Nanobody variants against a periplasmic or secreted lipoprotein

The target is a periplasmic or secreted lipoprotein, or possibly one domain of it: MRLPRNLSGQRLIYLLKIFGYQVTRQTGSHIRLTTLEMGEHHMTIPQHNALRVGTLSVILTDVAQHFQMSKEEVIEQLFKDEP

The starting nanobody, numbered sequentially rather than by an antibody scheme: EVQLVESGGGLVQPGGSLRLSCAASGFTFKYYFMSWVRQAPGKGLEWIGRILPLGFTRYNPSLKSLVTISRDNSKNTLYLQMNSLRAEDTATYYCAREDLNRQRIVEYSFDGIDYWGQGTTVTVSS

Co-folded model of the target and the binder:
């Protein structure tokens, strides 16, 4: 499954809720997410209308590492139902 | 219209086991956190646990050894398995849907629930 090219930061934040991430802080154009699932983990998402593929890739790698999943598994779970 | 319909309640002996089901309709079940909540006669609500779309669970620590929450996203169904039941587990058990926009890092809270089922009654009696 390929990474989306036009994914907004807001759409990614919404999708990441399936891993238990909630918004815990917003500073300017950046939103801090926190999950308590499989331990406490924090990350920051830029609120861009279209995330750069490299930025998205780093975020997904971070999620995968925390949840002890492959990056491909994370991609599948987040984007398998994207229209 | 959102509907949550619990089933599987009834009379069970102390030490017994019971599995409750909750059939969901009217929304995209696989995207929602789902919860079980119970209310013993004359008591307040007690949060049992929550399950995320991917199957990660969080339980009330006092109940963790008694319960297992699971879901089947292909069947739009939430389950509660209860084991080693005691008289104090007699209650009405509710299936509940968490609001996608109100799921905060707040454990043991009902504030994020936007829809409740009708409940199913479990009676544990010697």
């Amino acid at each position: 499954m390929r990474l989306p090219r036009n994914l907004s930061g807001q759409r990614l934040i919404y999708l990441l809720k399936i891993f238990g991430y909630q918004v815990t802080r917003q500073t300017g154009s950046h939103i801090r997410l926190t999950t308590l699932e499989m331990g406490e983990h924090h990350m920051t998402i830029p609120q861009h209308n279209a995330l750069r593929v490299g930025t998205l890739s780093v975020i997904l790698t971070d999620v995968a590492q925390h949840f002890q999943m492959s990056k491909e598994e994370v991609i599948e779970q987040l984007f398998k139902d994207e229209p | 219209e959102v509907q949550l319909v619990e089933s599987g309640g009834g009379l069970v002996q102390p030490g017994g086991s019971l599995r409750l089901s909750c059939a969901a309709s009217g929304f995209t079940f696989k995207y929602y956190f789902m919860s079980w909540v119970r209310q013993a006669p004359g008591k307040g609500l007690e949060w049992i646990g929550r399950i995320l779309p991917l199957g990660f669970t969080r339980y009330n620590p006092s109940l963790k050894s008694l319960v297992t929450i699971s879901r089947d996203n292909s069947k739009n169904t939430l389950y509660l398995q209860m084991n080693s039941l005691r008289a104090e587990d007699t209650a009405t058990y509710y299936c509940a849907r968490e609001d996608l926009n109100r799921q905060r890092i707040v454990e043991y809270s009902f504030d994020g629930i936007d829809y409740w089922g009708q409940g199913t009654t479990v009676t544990v009696s010697s």

Every structure and every effect on binding here is a computed prediction, not a measurement.

Q: What happens with serine in place of the nanobody's Thr57, in CDR2, and valine in place of Leu100, in CDR3?

A: Predicted affinity is lower, so the starting design remains the parent sequence. Thr57 only grazes the target's Glu37, whereas Leu100 rests against the target's Tyr14 and hydrogen-bonds through its backbone to Lys17. The variant has no reliable pose. Shortening residue 100 seems the likelier cause, though the substitutions are not tested separately.

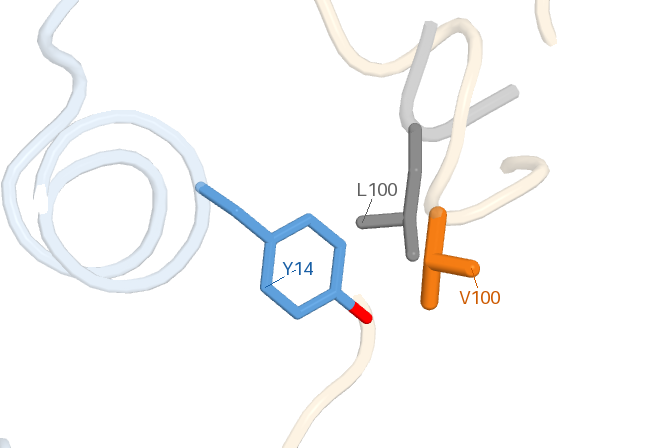
Valine in place of Leu100 near target Tyr14, with the old side chain gray, the new one orange and the target blue. Dashes in these pictures mark polar contacts in a single prediction; a bond that most other predictions lack is treated as absent in the text.

Q: How does lysine in place of Leu100 fare?

A: It lowers predicted affinity and is not kept. The binding mode becomes uncertain, but a flexible, charged side chain may cover the target's Tyr14 ring less well than leucine does.

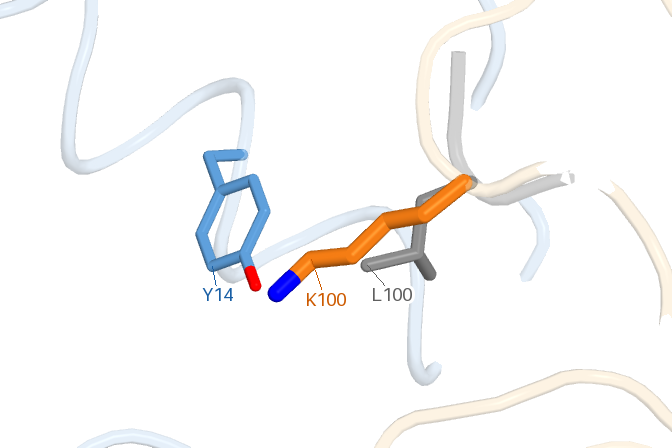
Lysine in place of Leu100, laid onto the parent's pose beside target Tyr14.

Q: What about methionine in place of both Phe56, in CDR2, and Ile105, in CDR3?

A: Predicted affinity is lower, and the parent sequence stands. Phe56 lies against the target's Met38 and Phe67, and Ile105 against its Gln22, Thr34 and Leu36. The variant cannot be placed with confidence. Since methionine is also hydrophobic, shape or rigidity probably matters in at least one position.

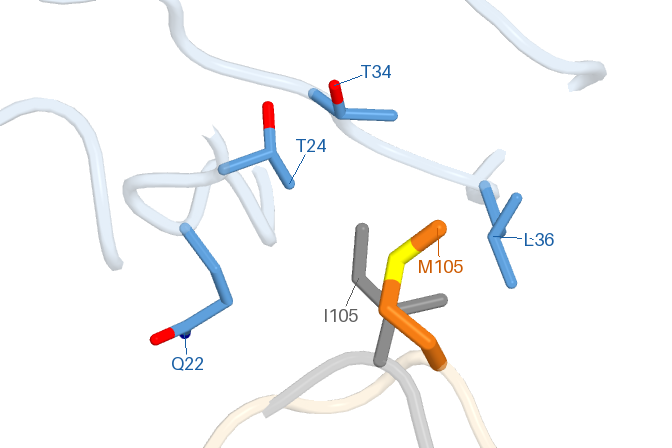
Methionine in place of Ile105, with target Gln22, Thr24, Thr34 and Leu36.

Q: What does valine in place of Leu52, in CDR2, do?

A: This variant has lower predicted affinity and is set aside. Leucine reaches the target's Phe19 and Glu37. Valine, one carbon shorter, may fall short of them, although there is no dependable structure to confirm it.

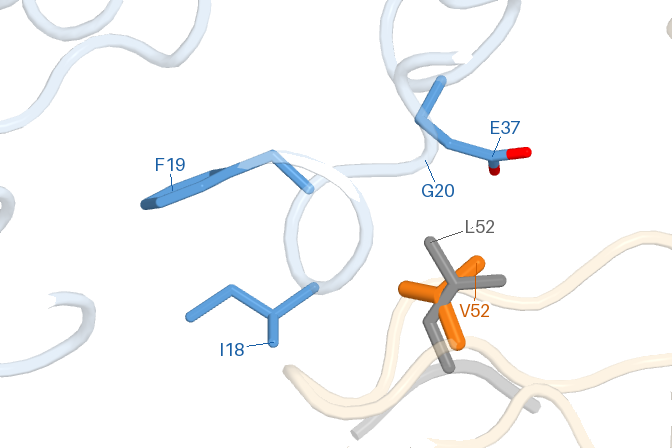
Valine in place of Leu52, with target Ile18, Phe19, Gly20 and Glu37.

Q: And aspartate in place of Leu100?

A: Predicted affinity is lower, so leucine stays. No convincing pose emerges. A short, charged side chain that prefers water is plausibly a poor substitute for leucine against the target's Tyr14.

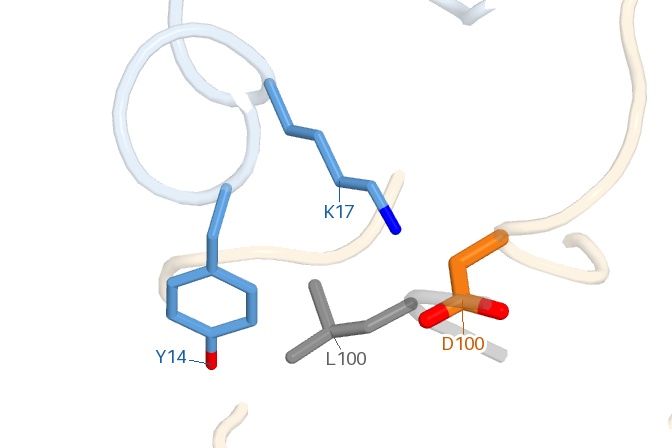
Aspartate in place of Leu100, with target Tyr14 and Lys17.

Q: What follows from asparagine in place of Phe56?

A: The result is lower predicted affinity, and phenylalanine is retained. The target's Met38 and Phe67 offer a greasy surface suited to an aromatic ring. Small, polar asparagine probably cannot cover it, though this variant's placement is too uncertain to tell.

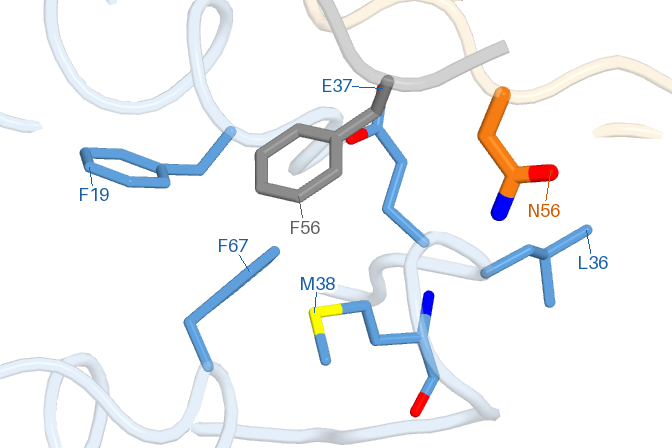
Asparagine in place of Phe56, with target Phe19, Leu36, Glu37, Met38 and Phe67.

Q: How does phenylalanine in place of Leu54, in CDR2, compare?

A: Predicted affinity is about the same, and the parent sequence is kept. The ring meets the same target residues as leucine: Ile18, Phe19 and Gln77. Elsewhere, gains such as a salt bridge from the nanobody's Arg58 to target Glu37 accompany the loss of Leu100's backbone bond to target Lys17. The extra bulk seems tolerated but unrewarded.

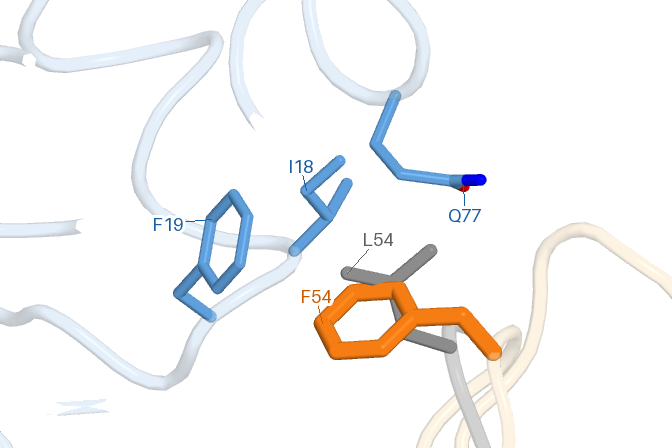
Phenylalanine in place of Leu54, with target Ile18, Phe19 and Gln77.

Q: What about phenylalanine in place of Leu100?

A: Predicted affinity is essentially unchanged, so leucine remains. Phenylalanine preserves the contact with target Tyr14 and the backbone bond to Lys17, and also leans on that lysine. Set beside valine, lysine and aspartate, it suggests that this position needs a fairly large hydrophobic side chain.

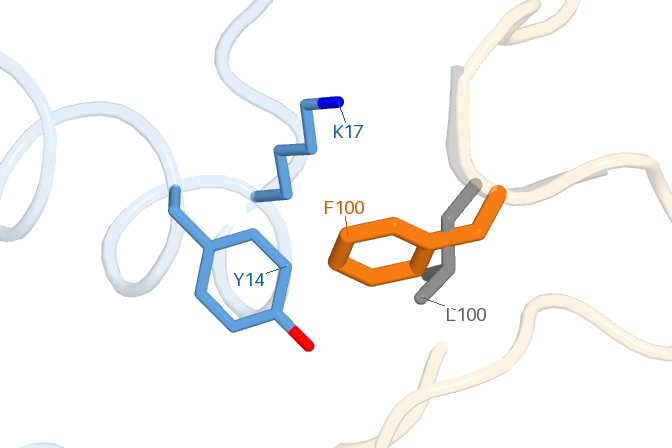
Phenylalanine in place of Leu100, with target Tyr14 and Lys17.

Q: What happens with glycine in place of Arg104, in CDR3?

A: Predicted affinity is much higher, and this variant becomes the parent sequence. Arginine only skims the target's Gln22 and Val23, while glycine forms a backbone-to-backbone hydrogen bond with its Leu36. Shedding the side chain probably lets the loop bend or approach closely enough to pair.

Other contacts shift too. The nanobody's Phe33 gains target Phe19 and Glu37, and Phe56 gains target Met69, while Leu52 leaves Phe19 and Leu100 loses its backbone bond to Lys17.

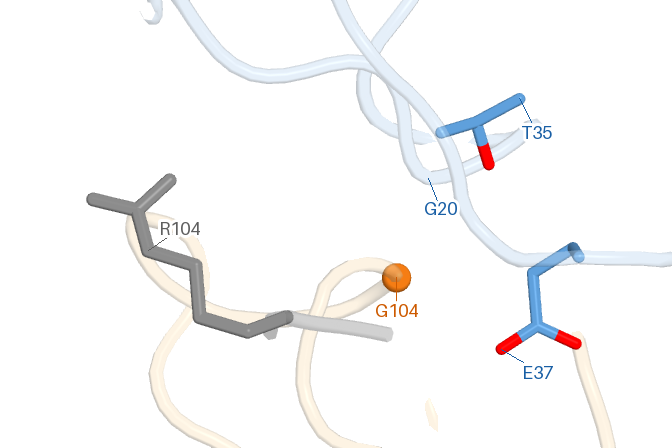
Glycine in place of Arg104, with the old binder laid onto the new pose near target Gly20, Thr35 and Glu37.

Q: What comes of arginine in place of Lys30, in CDR1, together with proline in place of Leu54?

A: The pair gives higher predicted affinity, and both are carried forward. Arginine keeps lysine's salt bridge to target Asp81 and adds packing against it. Proline touches target Phe19 and Gln77, as leucine does in the parent, and may stiffen CDR2. Either substitution could be responsible.

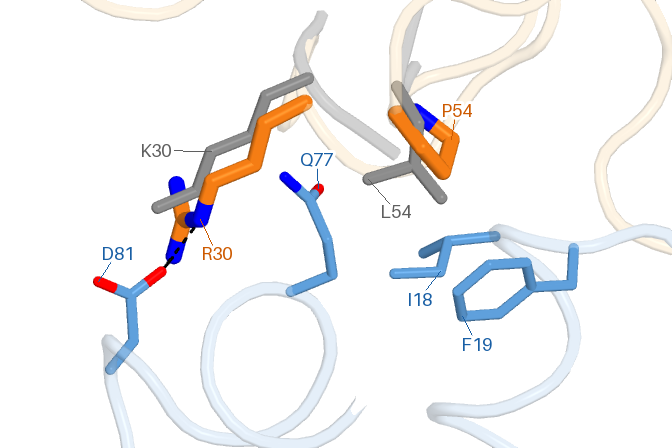
Proline in place of Leu54 and arginine in place of Lys30, with target Ile18, Phe19, Gln77 and Asp81.

Q: How does histidine in place of Leu52 fare?

A: Predicted affinity is far lower, so leucine stays. Both residues sit against target Glu37, and the scattered gains and losses elsewhere do not explain so large a drop. Together with the valine variant, this hints that leucine's particular shape matters here.

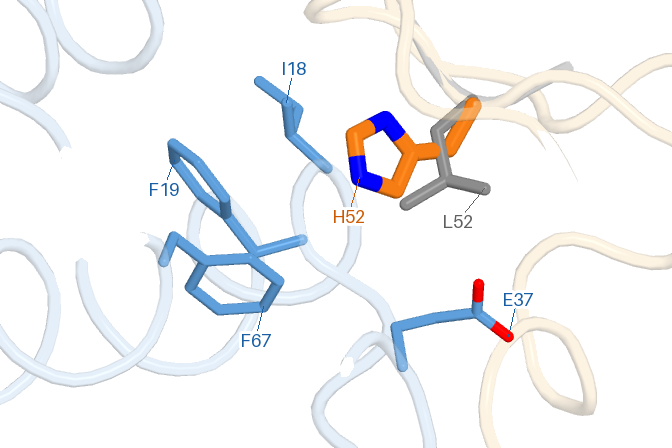
Histidine in place of Leu52, with target Ile18, Phe19, Glu37 and Phe67.

Q: What does proline in place of Ile105 do?

A: It makes predicted affinity much lower and is dropped. The residue's contact moves from target Gln22 to Leu36. The nanobody's Gln103 also loses its backbone bond to Gln22, and Leu100 its packing against target Lys17. Proline's constrained backbone may distort this stretch of CDR3.

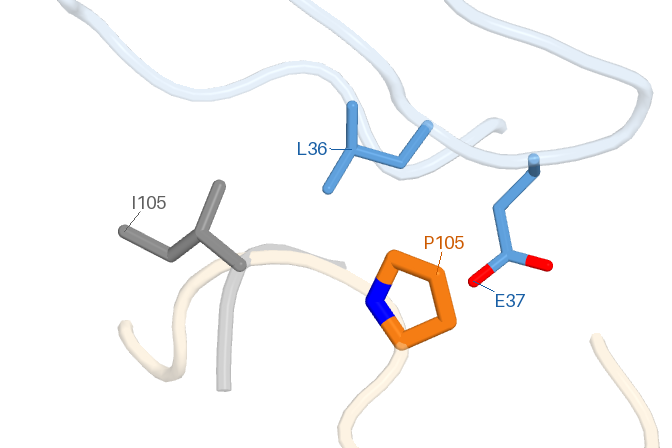
Proline in place of Ile105, with the old binder laid onto the new pose near target Leu36 and Glu37.

Q: What about asparagine in place of Gln103 plus lysine in place of Gly104?

A: Much lower predicted affinity leaves the parent sequence as it is. Gln103 hydrogen-bonds to the backbone of target Lys17 and, through its own backbone, to target Gln22, while Gly104 pairs with target Leu36. Their replacements lose these bonds and merely brush Gln22. Asparagine may be too short and lysine too bulky, but their effects cannot be separated.

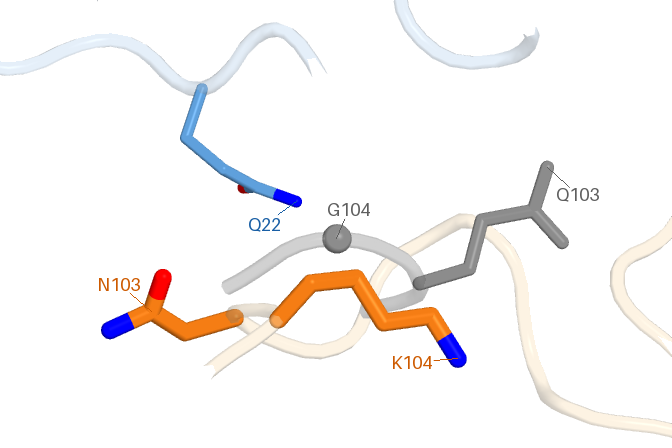
Asparagine in place of Gln103 and lysine in place of Gly104, with the old binder laid onto the new pose near target Gln22.

Q: How does tyrosine in place of Asn101, in CDR3, compare?

A: Predicted affinity is far lower, and asparagine is kept. Its hydrogen bond to target Lys17 gives way to a hydrogen bond and packing with target Tyr14. Among other shifts, the nanobody's Tyr31 loses Tyr14, and Leu100 loses a backbone bond to target Gln22. The new ring may win its contacts by displacing more useful ones.

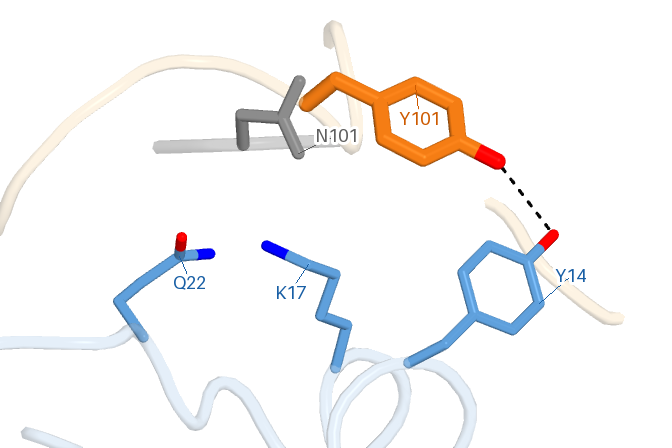
Tyrosine in place of Asn101, with target Tyr14, Lys17 and Gln22.

Q: What happens in CDR2 with leucine in place of Pro53 and valine in place of Pro54?

A: This variant's predicted affinity is much lower, so both prolines stay. In the parent they cover the target's Ile18, Phe19 and Gln77, and without them there is no trustworthy pose. The replacements are hydrophobic too, which points tentatively to a change in loop shape.

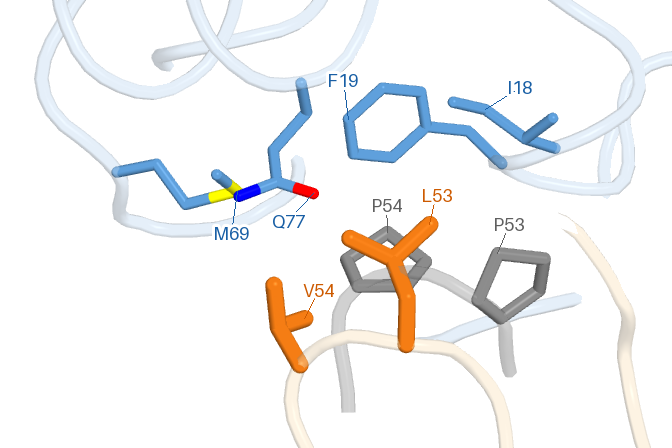
Valine in place of Pro54 and leucine in place of Pro53, with target Ile18, Phe19, Met69 and Gln77.

Q: And asparagine in place of Tyr31, in CDR1, with proline in place of Gln103?

A: Predicted affinity ends up far lower, and neither is adopted. Tyr31 spreads across Tyr14, Leu15 and Ile18 on a target helix, a surface asparagine hardly reaches. Proline makes neither of Gln103's hydrogen bonds, and Leu100 loses its packing against target Tyr14 and Lys17. Both substitutions could contribute.

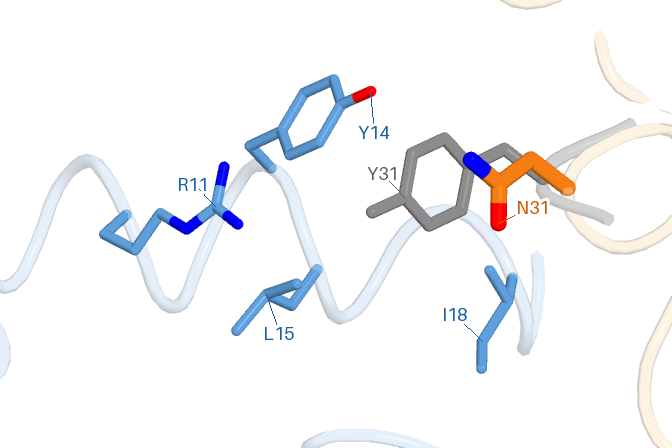
Asparagine in place of Tyr31, with target Arg11, Tyr14, Leu15 and Ile18.

Q: What follows from glutamine in place of Phe33, in CDR1, and leucine in place of Gln103?

A: The combination has much lower predicted affinity and is discarded. Phe33 lies over the target's Phe19, Gly20 and Glu37, whereas glutamine finds no lasting contact. Leucine at 103, with no polar tip, only grazes target Val23. Aromatic packing and hydrogen bonds disappear together, so neither loss can be singled out.

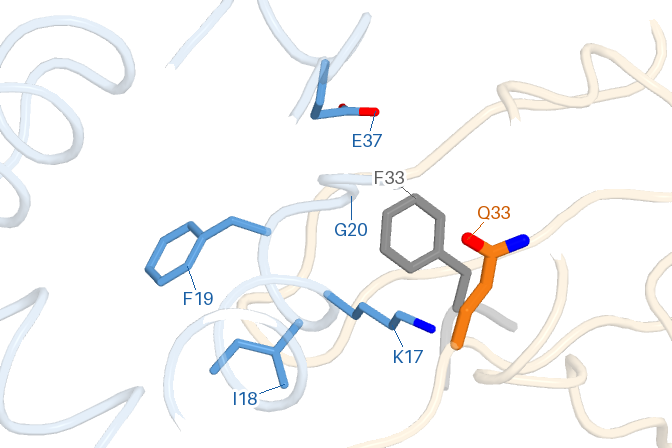
Glutamine in place of Phe33, with target Lys17, Ile18, Phe19, Gly20 and Glu37.

Q: What does lysine in place of Arg50, in CDR2, do?

A: Predicted affinity is higher, and lysine joins the parent sequence. Both side chains form a salt bridge with target Glu37, so the contacts alone do not explain the gain. Lysine's smaller charged tip may fit more easily where the nanobody's Phe33 and Leu52 meet the same glutamate.

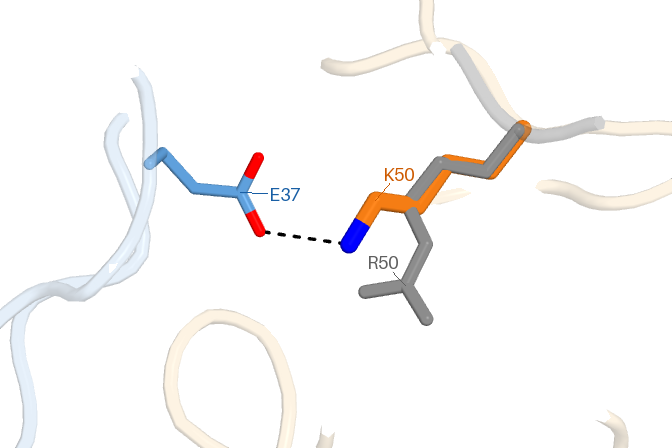
Lysine in place of Arg50, with target Glu37.

The best design overall carries Arg30, Lys50, Pro54 and Gly104. Its interface is modelled with confidence, and its predicted affinity is much higher than that of the starting nanobody.

Its sequence is: EVQLVESGGGLVQPGGSLRLSCAASGFTFRYYFMSWVRQAPGKGLEWIGKILPPGFTRYNPSLKSLVTISRDNSKNTLYLQMNSLRAEDTATYYCAREDLNRQGIVEYSFDGIDYWGQGTTVTVSS

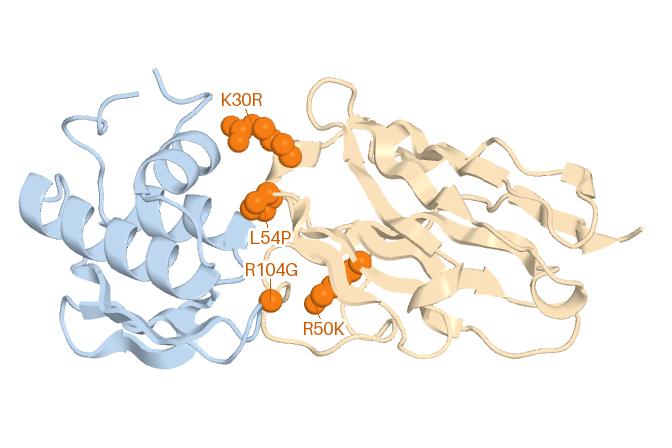
The final complex, with the target pale blue, the nanobody pale orange and side chains that differ from the start as orange spheres.

Against this target, the predictions favor a well-fitted hydrophobic surface. The nanobody places aromatic Tyr31 on the target's Tyr14 and Ile18, Phe33 over its Phe19 and Gly20, and Phe56 against its Met38, Phe67 and Met69. Leucine suits position 52, prolines suit 53 and 54, and position 100 does best with leucine or phenylalanine. Positive side chains complement this packing, with Arg30 facing target Asp81 and Lys50 facing target Glu37.

In CDR3, the predictions favor close hydrogen bonding: Asn101 to target Lys17, Gln103 to target Lys17 and Gln22, and glycine at 104, the source of the largest predicted gain, to the backbone of target Leu36. They argue against short or charged residues at 100, valine or histidine at 52, tyrosine at 101, long side chains at 104 and proline at 105. Trading the interface's aromatic rings for polar amides also looks costly, although at 31 and 33 that evidence comes only from paired substitutions.